# Mutating a nanobody at its interface with thioredoxin

The starting design was a 120-residue nanobody set against a thioredoxin from an unclassified Chloroflexota bacterium, mainly through its CDR3 loop. All structures and binding outcomes here were computed rather than measured.

Target sequence: MIELTQDNFNKFLSESELPVMVEFGAEWCVPCKRLEPELEKLASQWQNKMVLGHINVDQDADIAAQYMVMGVPTVILIKDGELKERVTGYKSLQSLMDIFGLYLD

Starting nanobody: EVQLVESGGGLVQPGGSLRLSCTTSTSISSLDAMGWYRQAPGKQRELVASIANDGRLYYADSMKGRFTISRDNARNTVFLEMNNLTTEDTAVYYCNAMKEVNFDVAEIYWGQGTQVTVSS

Predicted complex (target, then binder):
């Protein structure tokens, strides 16, 4: 996962021609650590169809507030500059594919 | 549900100091992290300082050396000591907390904020 911060977030979004998935998490967040392997498997299966980034909410709360993130982990998908989907809480690989696959292609 | 109440804001002259307090409705030891954020008029909310349950501290680069976060577990209170204040520190200061609420999710809670105004 690509680490996103206040310094690179807007550039990352504007430069991506693919859908961007962003995971909001924290180092202390146990369910976030459970989700990370599932997201890495997802990114491997969807290689060249989307880009996966990570935001640490302890350090970049402004971005989390901008997207109304009230719990972690939260995963959003942004396509064509627009927020298309959001989930909060741990999700399995199959659940992630079912939810976010609708927005690829 | 975690409730947070900030206090200690007010009007202070440039070069002055102020101490903010954030009191929680639950034991601080049950929270995974707490922090202070601020929002100046027309700007985005920004991190000032945070403290994790394990004692790790984080300060935004511009606040290092001027601001100190600390906690008093017996009083369920987190403090922000602010020194050498300038007009650029004028903002509403918010306390937040994070708590794992079940196996799949942790929640983020915010206080209502306290106004700090640095002016001659």
């Amino acid at each position: 996962m690509i680490e996103l911060t206040q310094d690179n977030f807007n550039k990352f979004l504007s430069e991506s021609e693919l859908p961007v998935m962003v995971e909001f998490g924290a180092e202390w967040c146990v369910p976030c650590k459970r989700l990370e392997p599932e997201l890495e498997k997802l990114a491997s299966q969807w290689q060249n169809k989307m880009v996966l980034g990570h935001i640490n909410v302890d350090q970049d709360a402004d971005i989390a507030a901008q997207y109304m993130v009230m719990g972690v982990p939260t995963v959003i998908l942004i396509k064509d500059g627009e927020l298309k989907e959001r989930v909060t809480g741990y999700k399995s690989l199959q659940s992630l594919m079912d939810i976010f696959g609708l927005y690829l292609d | 549900e975690v409730q947070l109440v900030e206090s200690g804001g007010g009007l202070v002259q440039p070069g002055g100091s102020l101490r903010l307090s954030c009191t929680t409705s639950t034991s601080i030891s049950s929270l995974d992290a707490m922090g202070w954020y601020r929002q100046a008029p027309g700007k985005q909310r920004e991190l000032v300082a945070s403290i994790a349950n394990d004692g790790r501290l984080y300060y935004a680069d511009s606040m290092k050396g001027r601001f100190t976060i600390s906690r008093d577990n017996a009083r369920n209170t987190v403090f922000l000591e602010m020194n050498n204040l300038t007009t650029e520190d004028t903002a509403v200061y918010y306390c937040n907390a994070m708590k794992e609420v079940n196996f799949d999710v942790a929640e983020i809670y915010w206080g209502q904020g306290t106004q700090v105004t640095v002016s001659s």

Numbering runs sequentially along each chain, not by an antibody scheme.

In CDR3, Asp104, Ala106 and Ile108 made backbone-to-backbone hydrogen bonds with target Tyr90, Val72 and Met70, respectively. Asp104 also formed a salt bridge with target Arg34. The binder's Asp32, Ala33, Met98 and Ala106 surrounded target Trp28, while its framework and CDR2 rested against target Gln59, Ala61 and Asp62.

Each mutant was made from, and compared with, the best design so far, called the template. Mutations came in pairs, so their individual effects can only be inferred.

## Serine 50 to tyrosine and aspartate 104 to glutamine

The Tyr50/Gln104 mutant was predicted to bind less tightly than the template. In CDR2, Ser50 had only grazed target Asp58, and tyrosine needs much more room. Glutamine removed the charge that paired with target Arg34. No reliable pose emerged, leaving the cause open.

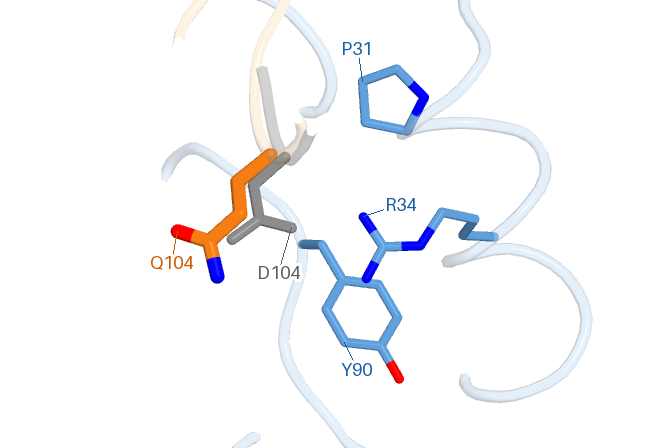
Aspartate 104 to glutamine near target Pro31, Arg34 and Tyr90, with the old side chain gray, the new one orange and target residues blue. Throughout, dashed lines are the polar contacts of just the one model drawn; some don't hold up in repeat predictions, and the text doesn't count them.

## Aspartate 104 to isoleucine and isoleucine 108 to arginine

With Ile104 and Arg108 in place, predicted binding was weaker. Isoleucine cannot form a salt bridge with target Arg34, and arginine put a charge where Ile108 had lain against hydrophobic target Met70. Either could have mattered, but the mutant could not be placed with confidence.

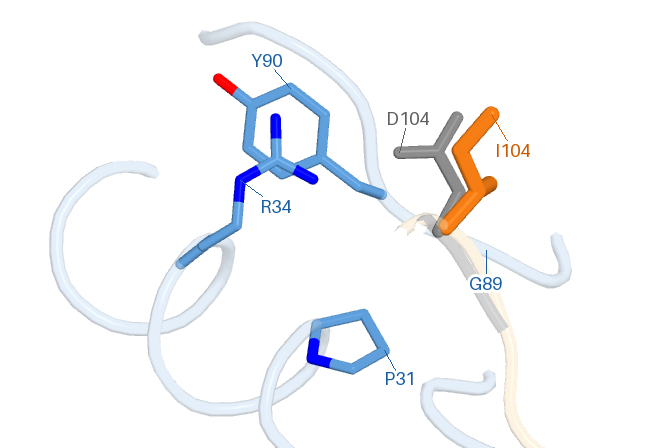
Aspartate 104 to isoleucine near target Pro31, Arg34, Gly89 and Tyr90.

## Glutamate 100 to glycine and glutamate 107 to aspartate

Computed binding deteriorated after these CDR3 mutations. Glu100 had brushed target Val30 and Pro31, and Glu107 target Met70 and Gly71. Glycine may have loosened the loop, but without a dependable pose this remained a guess.

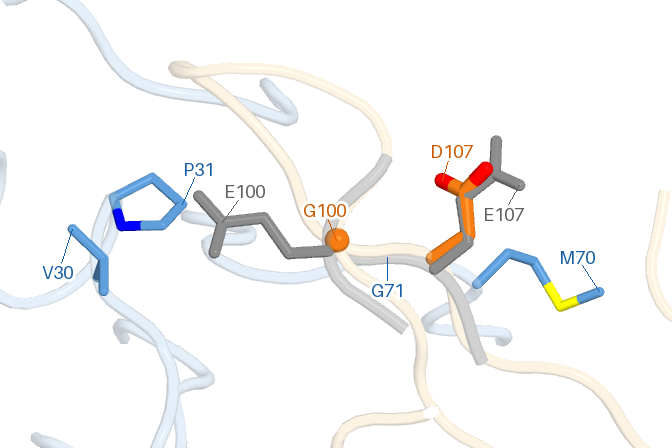
Glutamate 107 to aspartate and glutamate 100 to glycine near target Val30, Pro31, Met70 and Gly71.

## Methionine 98 to phenylalanine and glutamate 100 to glutamine

When Phe98 and Gln100 were introduced, the predicted affinity was about the same. Phenylalanine met target Trp28, Val57 and Asp58 as methionine had, and Gln100 still only skimmed target Val30 and Pro31. The binder's Ile108 gained target Val57, but its Asp32, Leu47 and Tyr58 lost contacts. The template was kept.

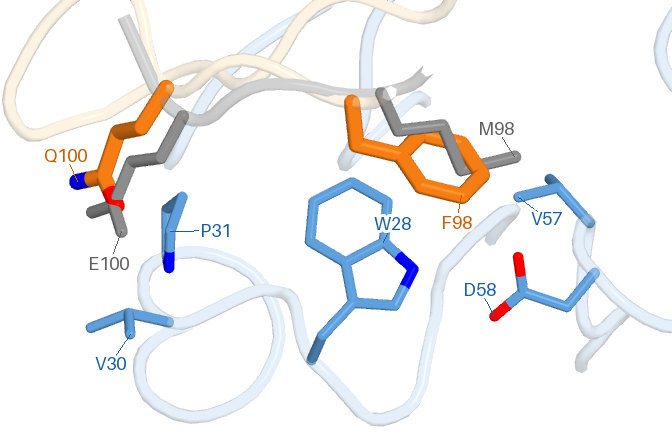
Methionine 98 to phenylalanine and glutamate 100 to glutamine near target Trp28, Val30, Pro31, Val57 and Asp58.

## Arginine 56 to leucine and glutamate 100 to aspartate

The Leu56/Asp100 mutant had lower predicted affinity than the template. In CDR2, Arg56 had lightly touched target Glu27, whose charge leucine cannot complement. Asp100 kept an acid on a shorter side chain. The pose was too uncertain to show which mattered.

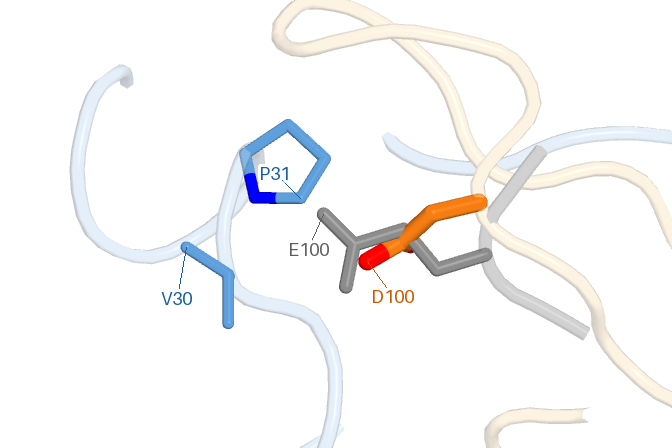
Glutamate 100 to aspartate near target Val30 and Pro31.

## Phenylalanine 103 to proline and glutamate 107 to leucine

The Pro103/Leu107 mutant was predicted to bind more tightly and became the template. Proline gave up the phenylalanine's packing against target Arg34 but kept the backbone hydrogen bond to it. Leu107, like glutamate, made only slight contact with target Met70 and Gly71. These contacts did not explain the gain; proline may have stiffened CDR3, and leucine may have suited its nonpolar neighbors.

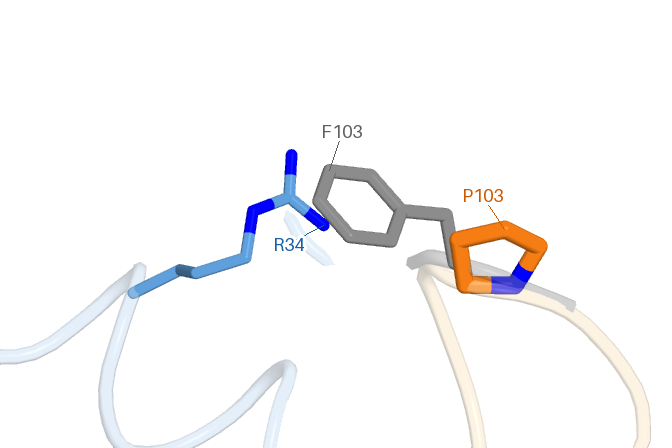
Phenylalanine 103 to proline near target Arg34.

## Proline 103 to aspartate and alanine 106 to serine

With Asp103 and Ser106 in place, binding was predicted to be weaker. Asp103 kept the backbone bond to target Arg34 without adding a salt bridge. Ser106 kept alanine's contacts with target Trp28 and Val72. A more flexible loop, or a hydroxyl beside the tryptophan ring, might account for the loss.

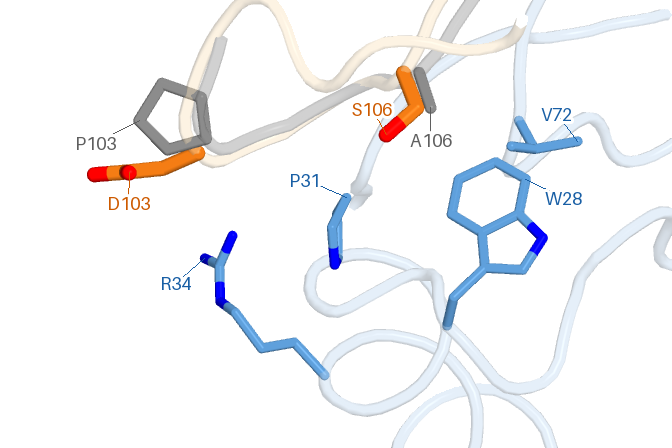
Alanine 106 to serine and proline 103 to aspartate near target Trp28, Pro31, Arg34 and Val72.

## Tyrosine 58 to tryptophan and aspartate 104 to glutamate

Modelled binding remained comparable after these mutations, and the template stayed. The binder's Trp58 lay against target Asp58 and Gln59, as tyrosine had. Glu104 lost the salt bridge with target Arg34 but retained the packing and backbone bond with target Tyr90. The bridge was apparently dispensable here, unless tryptophan compensated.

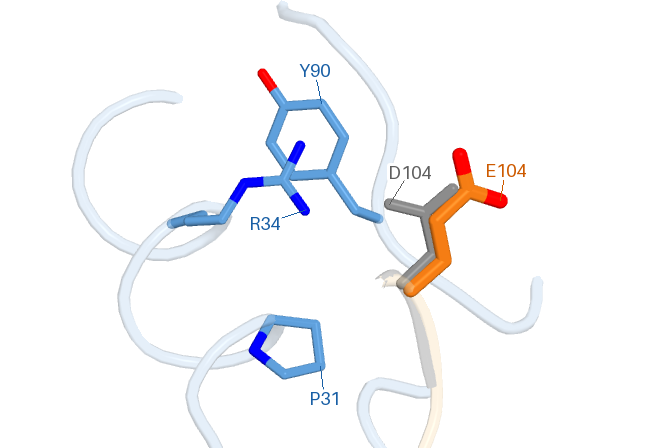
Aspartate 104 to glutamate near target Pro31, Arg34 and Tyr90.

## Aspartate 32 to asparagine and methionine 98 to lysine

When Asn32 and Lys98 were introduced, the predicted complex was far tighter, and this mutant became the template. Lysine preserved methionine's packing on target Trp28 and Val57 while reaching target Asp58 with a salt bridge. Its hydrocarbon stem and charged tip suit such a mixed surface.

In CDR1, Asn32 stayed against target Trp28 and removed a negative charge facing an acidic region, which may also have helped. The binder's Tyr37 gained a hydrogen bond to the backbone of target Asp58, its Ala52 met target Trp28, and its Ile108 reached target Val69.

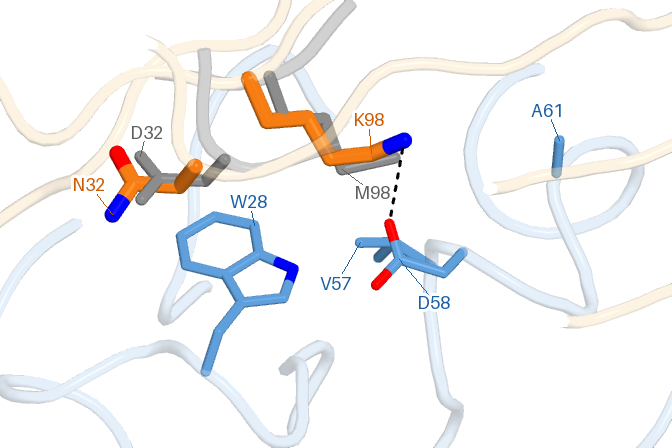
Methionine 98 to lysine and aspartate 32 to asparagine near target Trp28, Val57, Asp58 and Ala61.

## Serine 50 to lysine and leucine 107 to isoleucine

Predicted affinity fell sharply for the Lys50/Ile107 mutant. Lys50 formed a salt bridge with target Asp58, already the partner of Lys98, while Ile107 remained at the fringe of target Met70 and Gly71. Despite new contacts elsewhere, the binder's Asn32 and Ala33 left target Trp28, and its Leu47 left target Gln59. The extra lysine may have crowded the site, or isoleucine may have altered the loop.

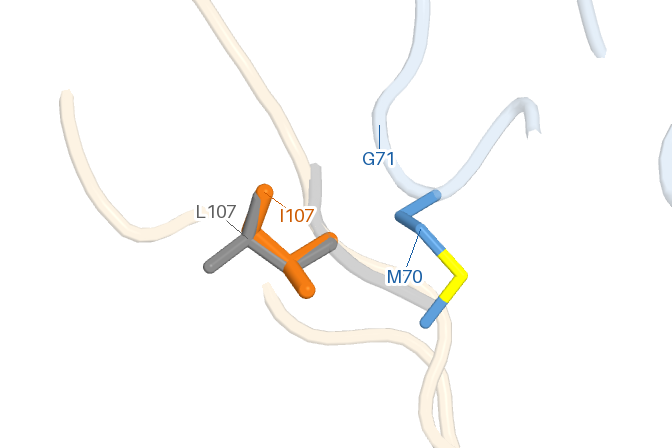
Leucine 107 to isoleucine near target Met70 and Gly71.

## Aspartate 104 to lysine and isoleucine 108 to valine

The Lys104/Val108 mutant was predicted to bind far less tightly. Lys104 held on to target Tyr90 but replaced the salt bridge with a positive charge near target Arg34, probably a repulsive arrangement. The smaller Val108 kept target Met70 but lost isoleucine's packing on target Val69 and Gly71. The binder's Leu47, Ala52 and Arg56 also lost contacts.

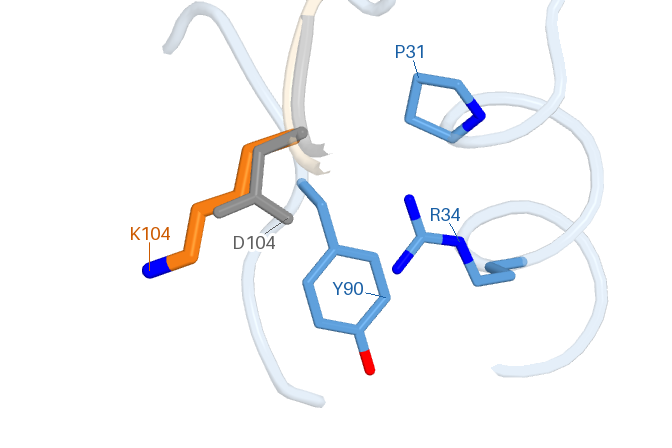
Aspartate 104 to lysine near target Pro31, Arg34 and Tyr90.

## Aspartate 104 to serine and leucine 107 to isoleucine

With Ser104 and Ile107 in place, computed binding was much weaker. Serine kept the backbone bond to target Tyr90 but lost both the packing there and the salt bridge with target Arg34. Ile107 added nothing, and CDR2 lost contacts with target Glu27, Trp28 and Asp58. Serine may have been too small, although isoleucine 107 had now accompanied both this large drop and an earlier one.

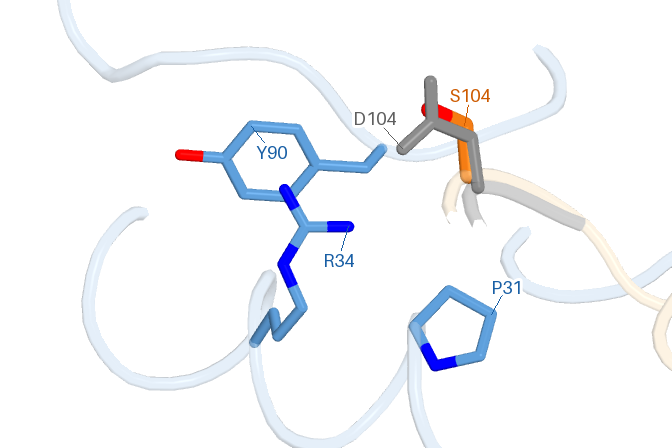
Aspartate 104 to serine near target Pro31, Arg34 and Tyr90.

## Asparagine 32 to isoleucine and aspartate 104 to tyrosine

Predicted binding remained comparable after these mutations, so the template was unchanged. Ile32 took asparagine's place against target Trp28. Tyr104 lost the salt bridge with target Arg34 but kept the packing and backbone bond with target Tyr90. Elsewhere, the binder's Ile108 gained target Trp28 as its Ala33 lost it. A negative charge at position 104 thus appeared not to be essential.

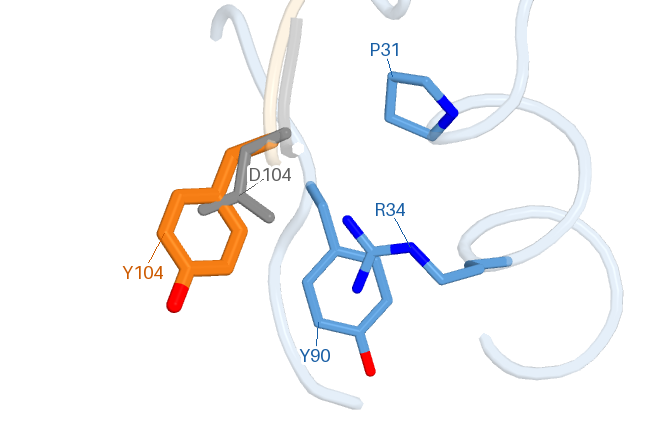
Aspartate 104 to tyrosine near target Pro31, Arg34 and Tyr90.

## Alanine 52 to leucine and leucine 107 to serine

When Leu52 and Ser107 were introduced, the modelled complex was weaker. In CDR2, Ala52 had touched target Trp28, whereas leucine met target Asp58, a poor partner for a hydrocarbon. The binder's Arg56 also left target Glu27. Ser107 kept only marginal contact with target Met70 and Gly71.

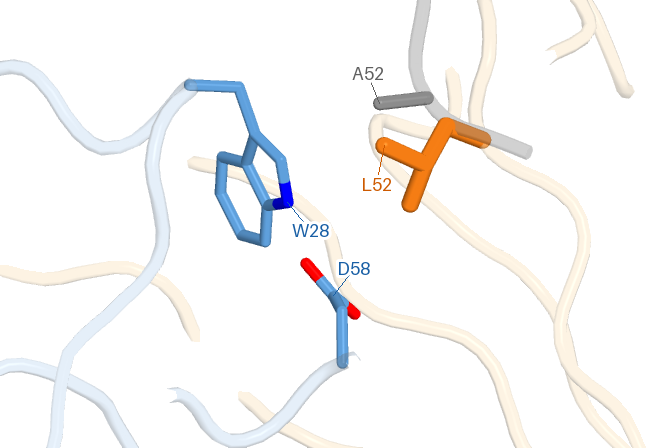
Alanine 52 to leucine near target Trp28 and Asp58.

## Proline 103 to alanine and leucine 107 to valine

Predicted affinity was greatly diminished in the Ala103/Val107 mutant. Ala103 kept the backbone bond to target Arg34, and Val107 still grazed target Met70 and Gly71. Farther away, the binder's Ala33, Tyr37 and Leu47 lost interactions, though its Ile108 gained target Val57. Losing proline's rigidity may have shifted the binder, but valine could share the blame.

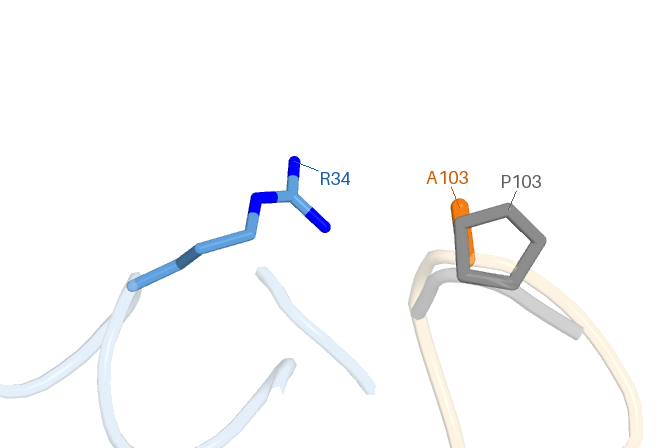
Proline 103 to alanine near target Arg34.

## Aspartate 104 to threonine and leucine 107 to glutamine

The Thr104/Gln107 mutant was predicted to bind less tightly than the template. Threonine preserved the contacts with target Tyr90 but not the salt bridge, and Gln107 hardly engaged the target. CDR2 lost contacts with target Glu27, Trp28 and Asp58. Since glutamate and tyrosine had been tolerated at 104, the missing bridge alone seemed an insufficient explanation.

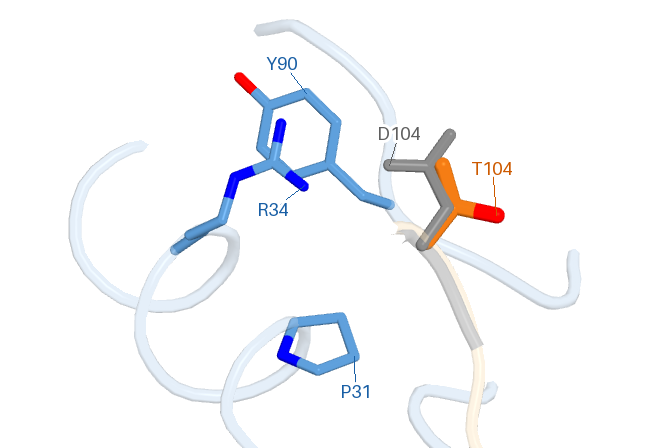
Aspartate 104 to threonine near target Pro31, Arg34 and Tyr90.

## Asparagine 32 to leucine and leucine 107 to valine

With Leu32 and Val107 in place, expected binding was weaker. Leu32 still rested on target Trp28, and Val107 remained peripheral. The binder's Ala33 and Ala52 left that tryptophan while its Ile108 reached it. Much of this rearrangement had also occurred in the tolerated Ile32 mutant, so suspicion fell on replacing Leu107.

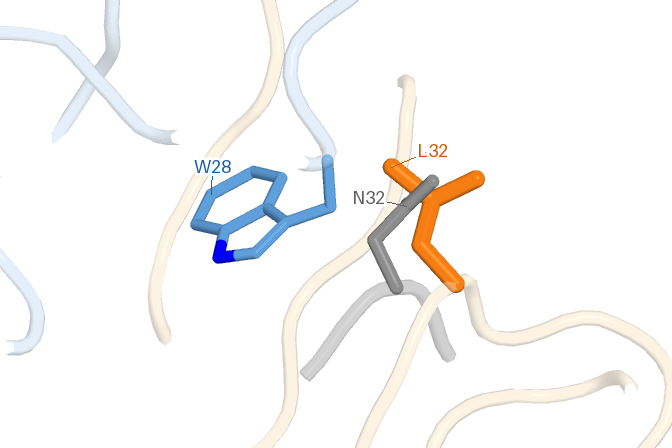
Asparagine 32 to leucine near target Trp28.

## Valine 105 to isoleucine and leucine 107 to tyrosine

Computed binding deteriorated after these mutations. Ile105 lay on target Gly89 as valine had, and Tyr107 packed against target Met70 and Gly71 more fully than leucine. However, the binder's Asn32 and Ala33 lost target Trp28, even as its Ile108 gained it. Extra bulk in CDR3 may have displaced CDR1.

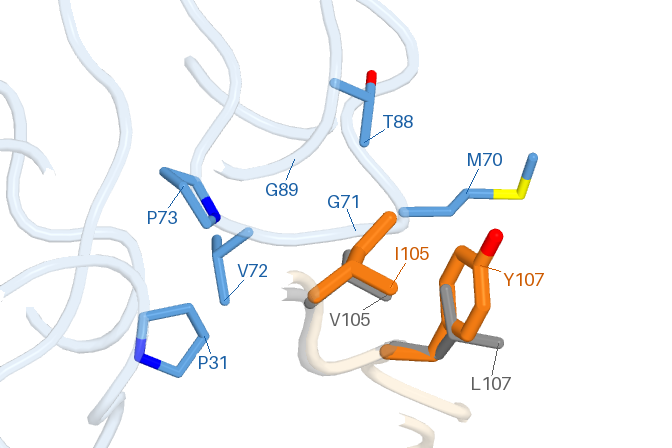
Valine 105 to isoleucine and leucine 107 to tyrosine near target Met70, Gly71, Val72 and Gly89.

## Leucine 31 to isoleucine and glutamate 100 to glutamine

When Ile31 and Gln100 were introduced, the predicted complex was tighter, and both were kept. Neutral Gln100 settled against target Pro31, which glutamate had only brushed. The binder's position 31, in CDR1, made no steady target contact with either side chain. Lys98 packed less closely on target Asp58 but kept its salt bridge. Glutamine may suit the nonpolar proline, although it brought no gain when paired with Phe98, and Ile31 could have acted indirectly.

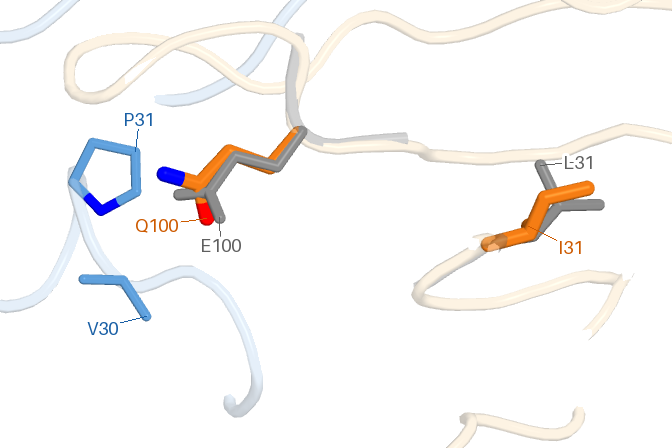
Glutamate 100 to glutamine and leucine 31 to isoleucine near target Val30 and Pro31.

## The final design

The best design carried Ile31, Asn32, Lys98, Gln100, Pro103 and Leu107. It was predicted to bind far more tightly than the starting nanobody, with a confidently modelled interface.

Final nanobody: EVQLVESGGGLVQPGGSLRLSCTTSTSISSINAMGWYRQAPGKQRELVASIANDGRLYYADSMKGRFTISRDNARNTVFLEMNNLTTEDTAVYYCNAKKQVNPDVALIYWGQGTQVTVSS

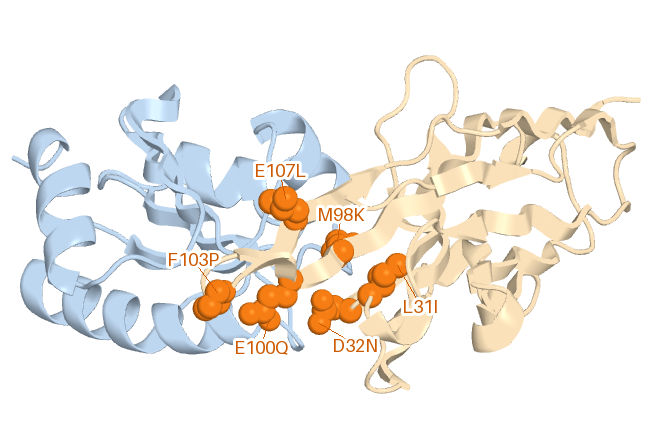
The whole final complex, with the target pale blue, the binder pale orange and side chains that differ from the start as orange spheres.

## What this target wants from a binder

The predictions favor a CDR3 whose backbone pairs with target Met70, Val72 and Tyr90, with small Ala106 against target Trp28 and hydrophobic Ile108 against target Met70. Proline at binder position 103 and leucine at 107 arrived together, and every mutant that replaced either fared worse, perhaps because they shape the loop.

Around target Trp28, the predictions favor Lys98, which packs on the ring and pairs with target Asp58, along with neutral Asn32 and small Ala33 and Ala52. Neutral Gln100 suits target Pro31. At the edges, the binder's Arg56 pairs with target Glu27, and its framework residues Tyr37 and Gln44 hydrogen-bond to target Asp58 and Asp62.

Aspartate at binder position 104 complements target Arg34, though glutamate and tyrosine were tolerated. Subject to the uncertainty of paired mutations, the predictions argue against lysine or small neutral residues at 104, larger side chains at 50 and 52, and isoleucine or valine at 107. They also warn that an added contact, even a salt bridge, need not improve a design.